Our target is an SMI1/KNR4 family protein from Eubacteriales, and the stretch we work with may be one domain of a longer chain. Bacterial members of this family often serve as immunity proteins, which protect cells against toxins.

Target sequence: MKSIEWKRPDKPINREDIAKVEQIFGASFPEDYVNCIQLYHGGKAKPNGVDLNGNVRVFAKLLSFLDDSFYNIVNTYINNKDRFMDGIYPFAIDPGGNYFCFDFRKDKNNPTIVFWNHEIAVNASDYDPEDLKRFSLEEAQERAMEKVCNSFSELLGMLHD

The binder is a nanobody, a single antibody domain that reaches its target mainly through three loops, CDR1, CDR2 and CDR3. Residues are numbered sequentially along each chain, not by an antibody scheme.

Starting binder sequence: QVQLVESGGGLVQAGDSLRVSCAGSGFPFEAHALGWFRQAPGKEREFVASIDNNDFELYADSVRGRFTISRDNAESMMYLQMNSLKPEDTAVYYCAARPPGVGFQRAPKDYDYWGQGTQVTVSS

The two are predicted to dock like this:
């Protein structure tokens, strides 16, 4: 990742460590992400600004593959699983507790990137049964996401001061 | 004896600033994630901010841009700088700590240690 400084990453991991998470998610991570996180998982990006639909979002920190990290990727997924649509897996966090996620729903080999807003995201128990007549749960969960771009490498190319 | 002790609460006017502090003792302070929560009368305790052992800061949307969390591991202190205070910020503010492991930074149930709270009142 040539133009990004990764501040205070966690200790390097190998392909076997990554494969364990892939098995838990039931998804294969794209190679550009895999190459980056082997060295830089848990790292804070500089620059870290992302223009998205007239706003600047912050791509702050890659989630960590270390079991004892406060921002472990598996724990992050499990803690939010009932609010994610199937095929959506978090890989980075912003300062507000929102996530950048891979979206595998249309292409299992080439996931896109979405920004997931925890304040908008809902599960079935959050919904008044009467409100569900207006939207399906899936439509409500879709509203929590904004498409960012088509790949991890493209996302990194978008980062600015 | 694990202790978290908040201080610095008080009565202020809308638009004012206030800094609350939390002193920790009896546990490996620098290895824990630290958090601020608040509870207004008649409401559930809500997440305000957290800071992990690698200084990564997380904020509730209602306070982001106005509040700043920090920690000083050498003094075993955590701080919350609260700027541009609003009447809706009126609450008892609690500091909390959690060890590494499974859990969620915004969930009170995942924090092992709690202070007794300090009152912040913002008049309109």
């Amino acid at each position: 990742m040539k133009s990004i400084e990764w501040k205070r990453p966690d200790k390097p991991i190998n392909r076997e460590d990554i494969a364990k998470v892939e098995q838990i998610f039931g998804a294969s991570f794209p190679e550009d992400y895999v190459n980056c996180i082997q060295l830089y998982h848990g790292g804070k990006a500089k620059p870290n600004g992302v223009d998205l639909n007239g706003n600047v979002r912050v791509f702050a920190k890659l989630l960590s593959f270390l079991d004892d990290s406060f921002y472990n990727i598996v724990n992050t997924y499990i803690n939010n699983k009932d609010r994610f649509m199937d095929g959506i897996y978090p890989f980075a966090i912003d300062p507000g507790g929102n996530y950048f996620c891979f979206d595998f729903r249309k292409d299992k080999n080439n996931p896109t990137i979405v920004f997931w807003n925890h304040e908008i995201a809902v599960n079935a128990s959050d919904y008044d049964p009467e409100d569900l007549k207006r939207f399906s749960l899936e439509e409500a969960q879709e509203r929590a996401m904004e498409k960012v771009c088509n790949s991890f490498s493209e996302l990194l190319g978008m980062l600015h001061d | 004896q694990v202790q978290l002790v908040e201080s610095g609460g008080g009565l202020v006017q809308a638009g004012d600033s206030l800094r609350v502090s939390c002193a920790g003792s009896g546990f490996p302070f620098e290895a824990h994630a630290l958090g601020w929560f608040r509870q207004a009368p008649g409401k559930e305790r809500e997440f305000v901010a957290s800071i992990d052992n690698n200084d990564f800061e997380l904020y509730a949307d209602s306070v982001r841009g106005r509040f700043t969390i920090s920690r000083d591991n050498a003094e075993s202190m955590m701080y919350l700088q609260m700027n541009s205070l609003k009447p809706e910020d009126t609450a008892v503010y609690y500091c909390a700590a959690r060890p590494p492991g499974v859990g969620f930074q915004r969930a009170p149930k995942d924090y092992d240690y709690w202070g007794q709270g300090t009152q912040v009142t913002v008049s309109s």

Everything here, the structures and the verdicts alike, was computed; no experiment stands behind any of it.

Now the site. In its middle are two aromatic residues on a target loop, F70 and Y71. To one side lies a strand surface with K44, A60, K61 and I93, leading into P95, G96 and G97. R8 sits on a loop at one edge, N79 on a helix, and H118 and E119 on another loop.

In the starting model, the binder's CDR2 did much of the work. F56 lay across K44, A60, K61, Y71 and I93, L58 covered P95 to G97, and D55 formed a salt bridge with R8. From CDR3, R98 and P100 rested on F70, F104 sat against N79, and R106 reached G97 and H118. A33 in CDR1 also touched F70. This was our first working design.

## Candidate 1: R106→L

The replacement was R106→L, near the end of the binder's CDR3, and the candidate came out behind the working design in the prediction. R106 had made a hydrogen bond to the backbone of target G97 and had rested on H118. With leucine, the model no longer settled on a trustworthy placement of the binder, so there were no new contacts to read. Leucine cannot form that side-chain hydrogen bond, which may be part of the cost. The working design stayed as it was.

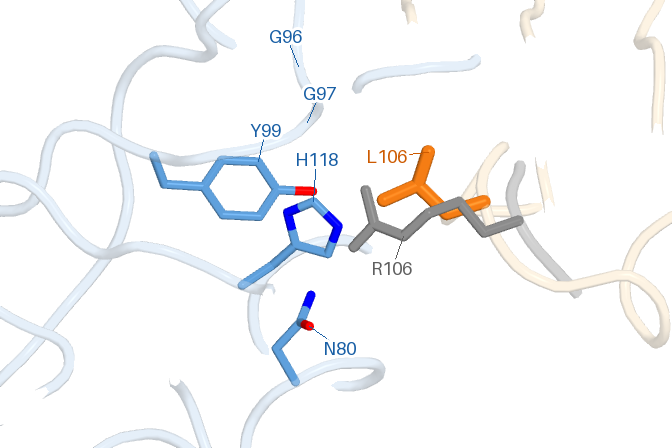
R106→L in close-up, with the old side chain in gray, the new one in orange, and target residues N80, G96, G97, Y99 and H118 in blue. Dashes in these pictures mark polar contacts in a single prediction; a bond that most other predictions lack is treated as absent in the text.

## Candidate 2: N54→F, P100→R, G101→N

Three replacements came together: N54→F in CDR2, with P100→R and G101→N in CDR3. The modelled interface deteriorated badly, and no reliable placement remained. Before the change, N54 hydrogen-bonded to target R8, P100 lay against D68 and F70, and G101 only brushed N75. Phenylalanine cannot replace the side-chain hydrogen bonding of asparagine, which may have hurt, but the trial cannot divide the blame among the three. The working design was kept.

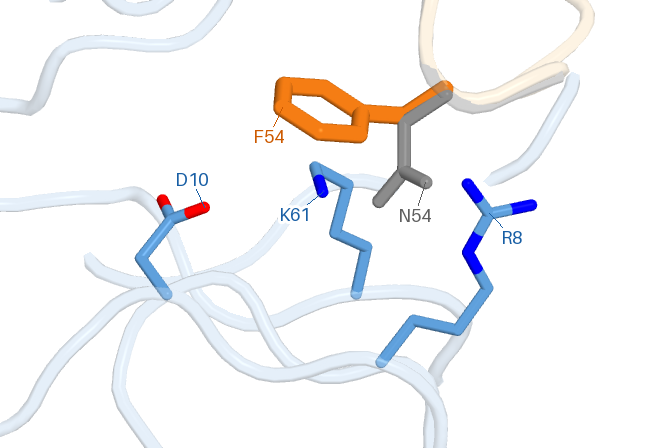
N54→F laid onto the earlier design's pose, near target residues R8, D10 and K61.

## Candidate 3: F56→K, R98→T, F104→L

This candidate carried F56→K in CDR2 plus R98→T and F104→L in CDR3, and it fell far behind the working design in the prediction. F56 had covered five target residues, two of them lysines, K44 and K61. R98 had rested on F70, and F104 on N79. The model lost its confident arrangement. A lysine at 56 would bring positive charge towards two positive residues and give up the aromatic ring, a plausible problem, though the other two replacements may have contributed. Nothing was carried forward.

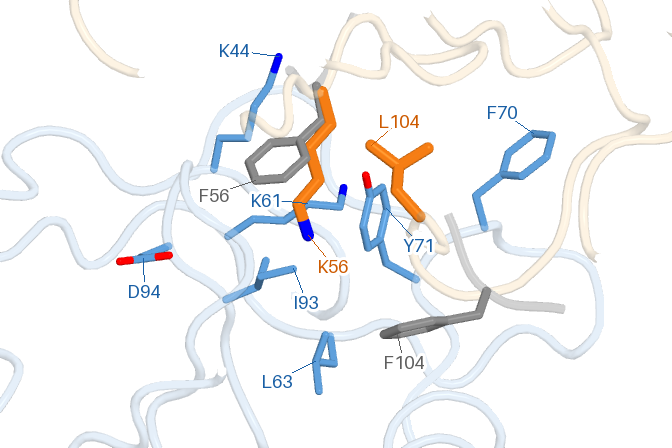
F56→K and F104→L laid onto the earlier design's pose, with target residues K44, K61, L63, F70, Y71, I93 and D94.

## Candidate 4: N54→R

Here N54→R in CDR2 stood alone, and the prediction put it far behind. The asparagine had hydrogen-bonded to target R8 and lain against it. With arginine, the binder had no dependable position in the model. Two positive side chains near each other may repel, so R8 is a natural suspect, but without a trusted pose that remains a guess. The working design still had N54.

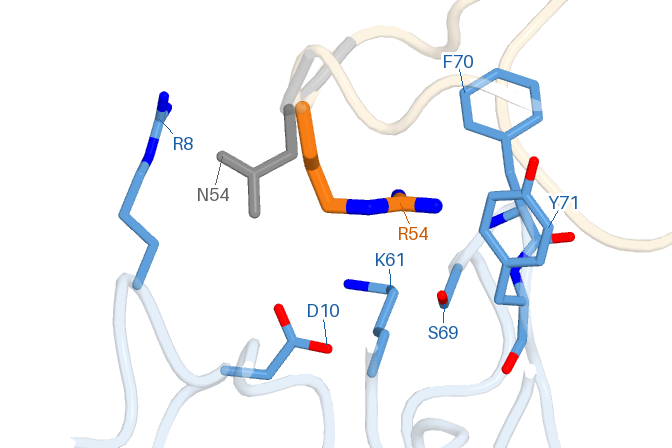
N54→R laid onto the earlier design's pose, with target residues R8, D10, K61, S69, F70 and Y71.

## Candidate 5: A33→M

A33→M, in CDR1, came out ahead in the prediction and became the new working design. A33 had touched only F70 on the target; M33 lay against both F70 and Y71. Elsewhere, the binder's R106 gained a hydrogen bond to H118. The likely reason is size: methionine is a longer apolar side chain than alanine and offers more surface to the two aromatic residues.

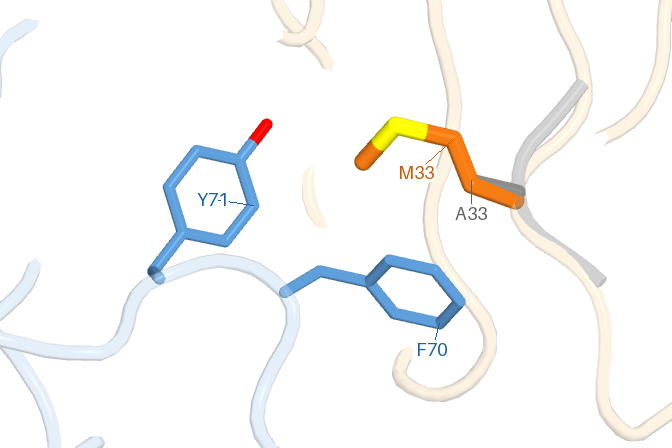
A33→M in close-up, beside target residues F70 and Y71.

## Candidate 6: P100→V

P100→V, in CDR3, was tried on the design carrying M33, and the modelled interface deteriorated severely. The proline had rested on target D68 and F70. With valine, no convincing placement survived. The contacts do not explain this: both side chains are apolar and similar in size, so a loss this large was not obvious from the chemistry. P100 stayed.

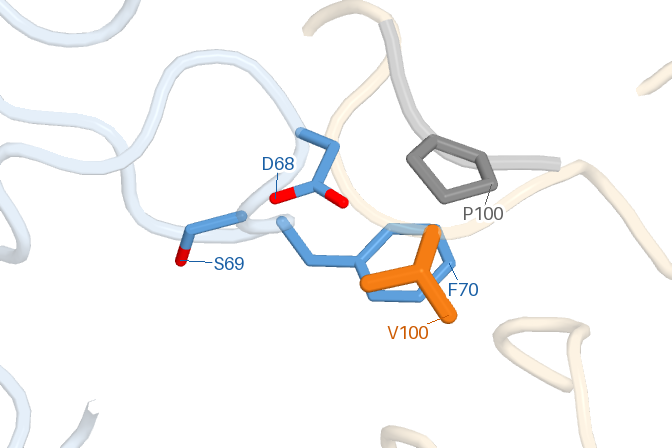
P100→V laid onto the earlier design's pose, near target residues D68, S69 and F70.

## Candidate 7: F56→L, R98→L, F104→P

F56→L in CDR2 was combined with R98→L and F104→P in CDR3, and the candidate finished far behind the working design in the prediction. Once again F56 had spanned K44, A60, K61, Y71 and I93, while R98 touched F70 and F104 touched N79. The model gave no dependable pose. Leucine is apolar but smaller than phenylalanine and has no ring, so it may cover that patch less well. With three changes at once, that is only a suggestion. The design with M33 went on unchanged.

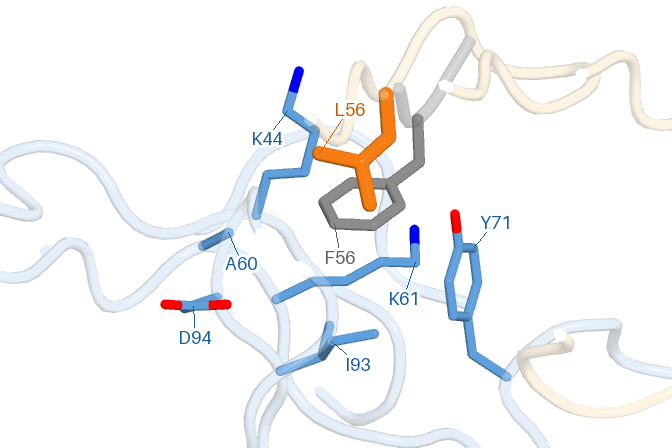
F56→L in close-up, with target residues K44, A60, K61, Y71, I93 and D94.

## Candidate 8: D55→R, F56→Y, R106→G

Two neighbors in CDR2 changed, D55→R and F56→Y, along with R106→G in CDR3. In the prediction this was a very large step back. D55 had paired its negative charge with target R8, F56 had covered its usual patch, and R106 had hydrogen-bonded to H118 and lain against it. No confident binding arrangement was left. Arginine at 55 would set positive against positive where there had been a salt bridge, a reasonable suspicion, but the three effects cannot be separated. The working design was retained.

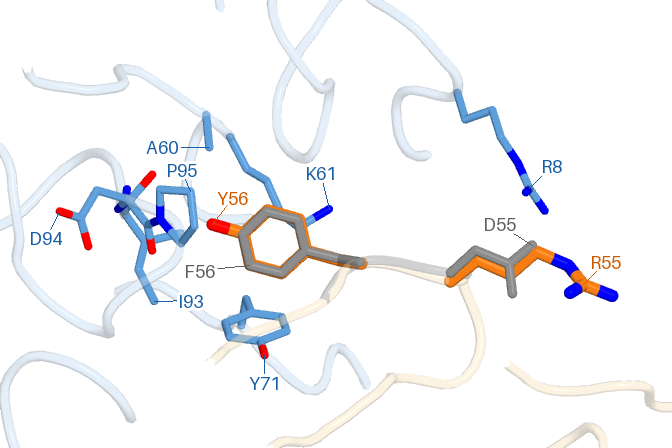
D55→R and F56→Y laid onto the earlier design's pose, with target residues R8, A60, K61, Y71, I93, D94 and P95.

## Candidate 9: F56→P, L58→H, R106→F

F56→P and L58→H in CDR2 were joined by R106→F in CDR3, and the modelled interface became far worse. L58 had rested on target P95, G96 and G97; F56 and R106 had the roles already described. The model could no longer place the binder with confidence. Proline lacks the aromatic ring of F56 and histidine is more polar than leucine, so apolar cover may have been lost, though no single change can be held responsible. None was adopted.

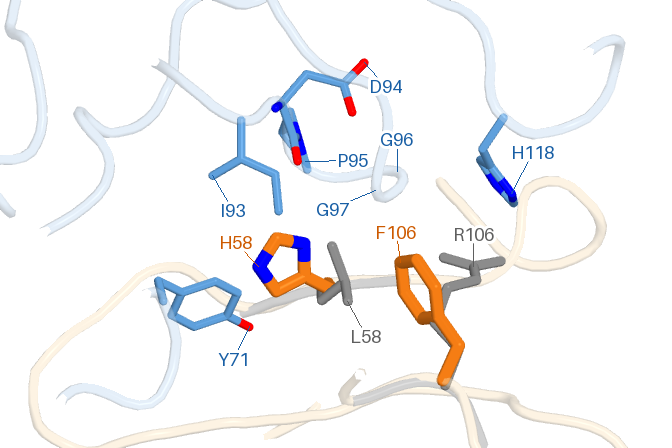
L58→H and R106→F laid onto the earlier design's pose, with target residues Y71, I93, D94, P95, G96, G97 and H118.

## Candidate 10: E57→Y, Y59→F, F104→L

E57→Y and Y59→F in CDR2 came with F104→L in CDR3, and the candidate landed far behind in the prediction. E57 had only grazed target P95. Y59 had shared a hydrogen bond with P95, backbone to backbone, and F104 had sat against N79. The new version had no trustworthy pose. These contacts do not account for so large a loss: the Y59 bond did not depend on its side chain, and E57 had little to lose. The working design remained in place.

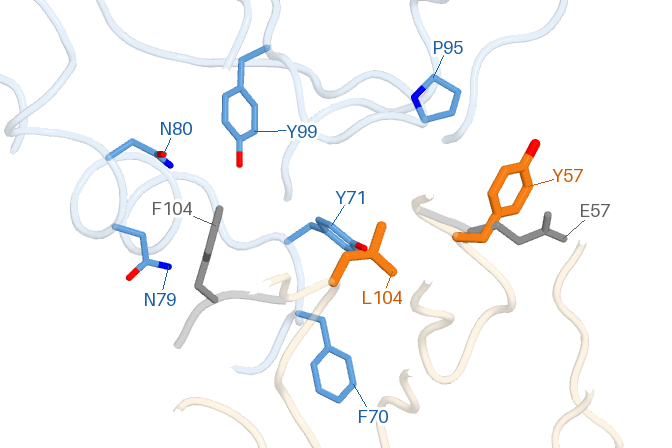
E57→Y and F104→L laid onto the earlier design's pose, with target residues F70, Y71, N79, N80, P95 and Y99.

## Candidate 11: N54→R, P99→G, P100→V

N54→R in CDR2 was combined with P99→G and P100→V in CDR3, and the modelled interface improved. This trio became the working design, on top of M33. N54 had bonded to R8 and K44. R54 made a salt bridge with target D10 and hydrogen bonds to the backbones of R8 and P9, despite lying near the like-charged R8. V100 touched S69 as well as D68 and F70, while G99, like P99, only skimmed F70. L58 shifted from G96 and G97 towards Y71 and I93.

The opposite charge of D10 may help offset R8. Yet N54→R had failed alone on the starting design, and P100→V had failed alone beside M33, so the credit belongs to the combination.

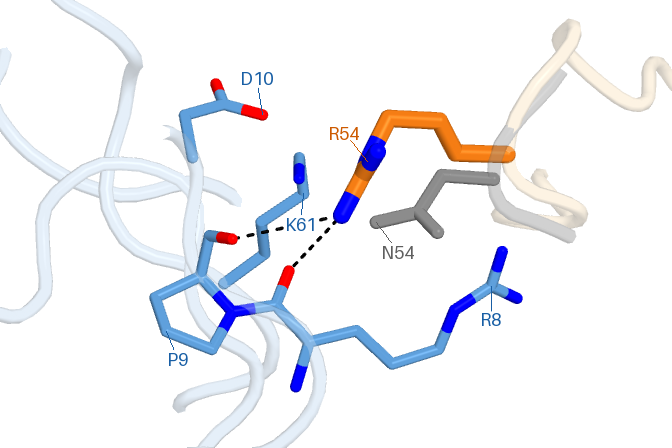
N54→R in close-up, with target residues R8, P9, D10 and K61.

## Candidate 12: F104→N

F104→N, in CDR3, left the prediction about level with the working design. The phenylalanine had rested on target N79 and N80, while the asparagine only skimmed N79. Less contact at no visible cost suggests that the ring had been adding little beside these polar residues. The working design kept F104.

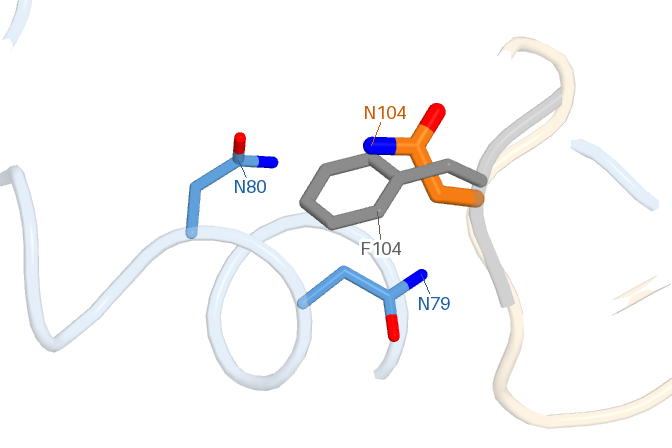
F104→N in close-up, beside target residues N79 and N80.

## Candidate 13: H32→Y, V102→I, R106→L

H32→Y in CDR1 arrived with V102→I and R106→L in CDR3, and this candidate came out ahead in the prediction. It became the working design. Y32, like H32, hardly reached F70. I102 touched I78 as well as N75, where V102 had met only N75. L106 gave up hydrogen bonds to H118 and to the backbone of G96, but still rested on H118. F104 moved from N79 and N80 to H118, and the G103 backbone lost its hydrogen bond to N79.

The larger apolar side chain at 102 may favor the contact with I78. R106→L had come out behind when tried alone on the starting design, so it earns no separate credit here.

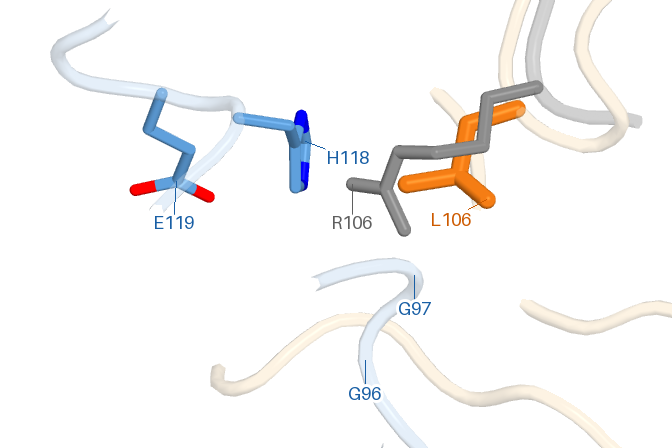
R106→L in close-up, with target residues G96, G97, H118 and E119.

## Candidate 14: N53→M, V100→N, G103→L

N53→M in CDR2 was paired with V100→N and G103→L in CDR3, and the modelled interface deteriorated dramatically. N53 had lain against target F70, V100 against D68, S69 and F70, and G103 had come only lightly near N79. The binder lost its confident position. Leucine is much bulkier than glycine, so crowding at 103 is possible, but the trial does not isolate it. The working design stood.

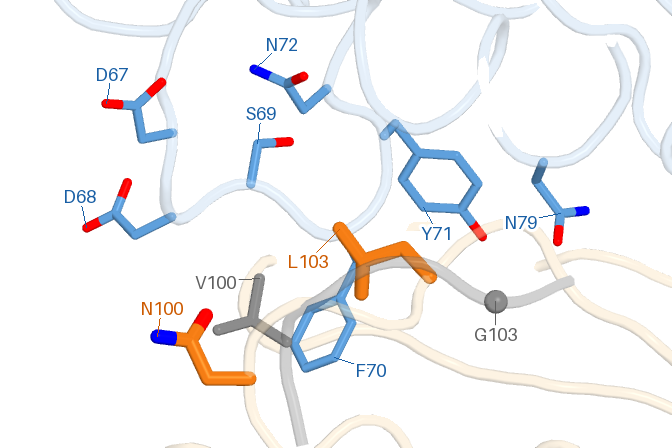
V100→N and G103→L laid onto the earlier design's pose, with target residues D67, D68, S69, F70, Y71, N72 and N79.

## Candidate 15: V100→N

Taken alone, V100→N in CDR3 came out behind in the prediction. This time the pose could be read. N100 gained a hydrogen bond to the backbone of target D68 and still touched D68 and F70, but lost its contact with S69. The new bond evidently did not make up the difference; a polar side chain may simply suit the face of F70 less well than valine. V100 was kept.

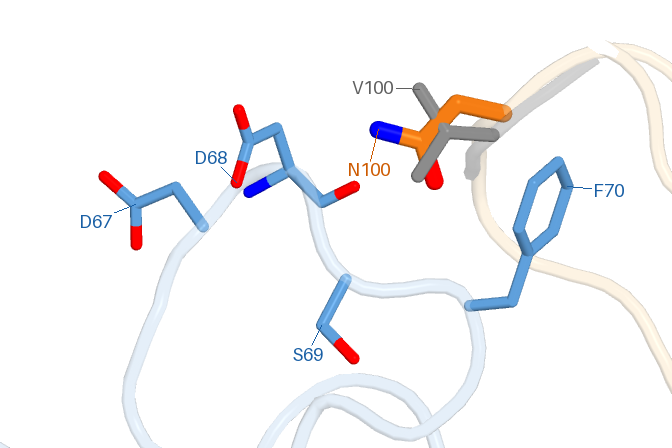
V100→N in close-up, with target residues D67, D68, S69 and F70.

## Candidate 16: N53→L

N53→L, in CDR2, dropped far behind the working design in the prediction. N53 had rested on target F70, and with leucine the model offered no dependable placement. The contact does not explain why, since an apolar side chain might have been expected to suit an aromatic neighbor. N53 remained.

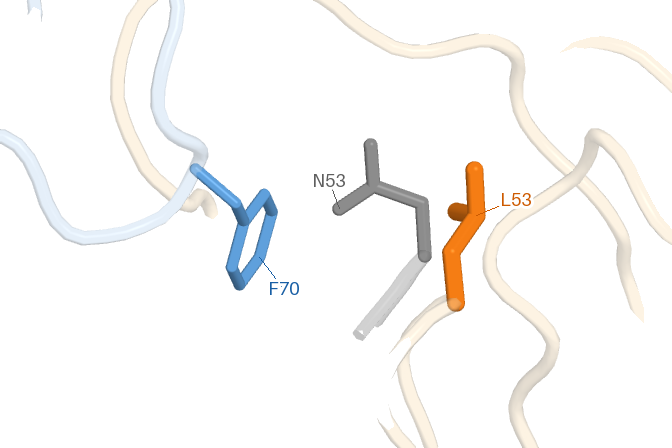
N53→L in close-up, beside target residue F70.

## Candidate 17: F104→N

F104→N returned, now on the design carrying Y32, I102 and L106, and the modelled interface improved. F104 had been resting on target H118. N104 lightly touched N79, N80 and R83 instead, and the backbone of neighboring G103 regained its hydrogen bond to N79. A polar side chain may fit this polar helix surface better than a ring does. The replacement was adopted.

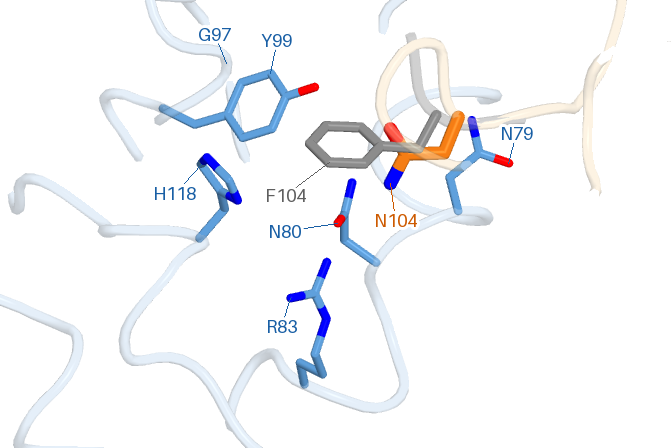
F104→N in close-up, with target residues N79, N80, R83, G97, Y99 and H118.

## Candidate 18: G99→S

G99→S, in CDR3, came out about even with the working design. Serine, like glycine, only grazed target F70. The binder's R54 gained a hydrogen bond to the backbone of P9, but the prediction showed no clear benefit. G99 was kept.

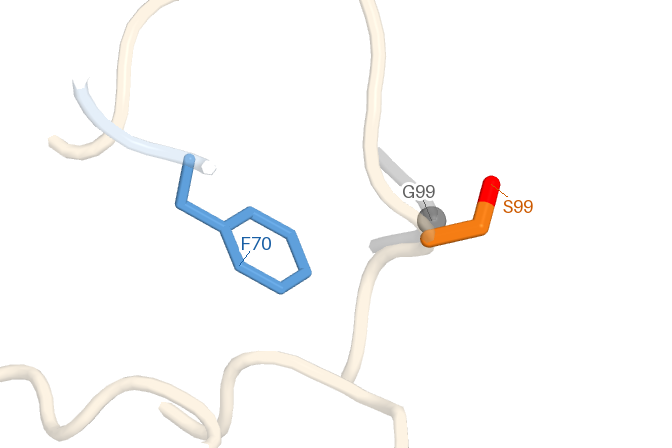
G99→S in close-up, beside target residue F70.

## What this target wants

The best design overall was the one that took up F104→N on its second appearance. It differs from the start by H32→Y, A33→M, N54→R, P99→G, P100→V, V102→I, F104→N and R106→L, and its predicted interface is far better.

Final binder sequence: QVQLVESGGGLVQAGDSLRVSCAGSGFPFEAYMLGWFRQAPGKEREFVASIDNRDFELYADSVRGRFTISRDNAESMMYLQMNSLKPEDTAVYYCAARGVGIGNQLAPKDYDYWGQGTQVTVSS

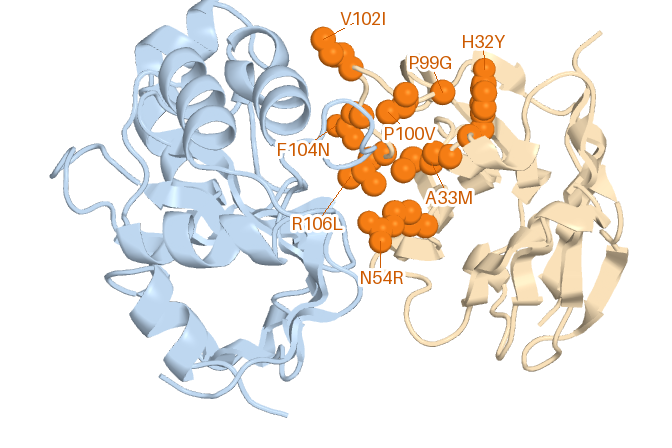
The whole final complex, with the target in pale blue, the binder in pale orange, and the side chains that differ from the start as orange spheres.

The predictions favor a binder built around F70 and Y71. Position 33 wants a long apolar side chain; methionine earned that on its own. Position 100 favors valine over asparagine, but valine worked only alongside R54 and G99. At 53, keep asparagine: leucine alone was heavily penalized, for reasons the contacts don't show.

At 56, phenylalanine covers the patch from K44 to I93. Lysine, leucine, tyrosine and proline all appeared in failed candidates, always with other changes, so keeping the phenylalanine is prudent rather than proven. The same caution covers L58, which lies against Y71, I93 and P95 in the final model, and R98, which rests on F70.

At the R8 edge, arginine at 54 can pair with D10, but only in the right company: alone on the starting design it failed. Avoid assuming that a good replacement will work in every background.

Along the helix, isoleucine at 102 meets N75 and I78, though it was never tested alone. Position 104 favors a small polar residue over a ring, and glycine at 103 supplies a backbone hydrogen bond to N79. Leucine at 106 rests on H118 in the final design, yet it was unfavorable in the starting one. Those are the computed preferences; whether the protein itself agrees is still unknown.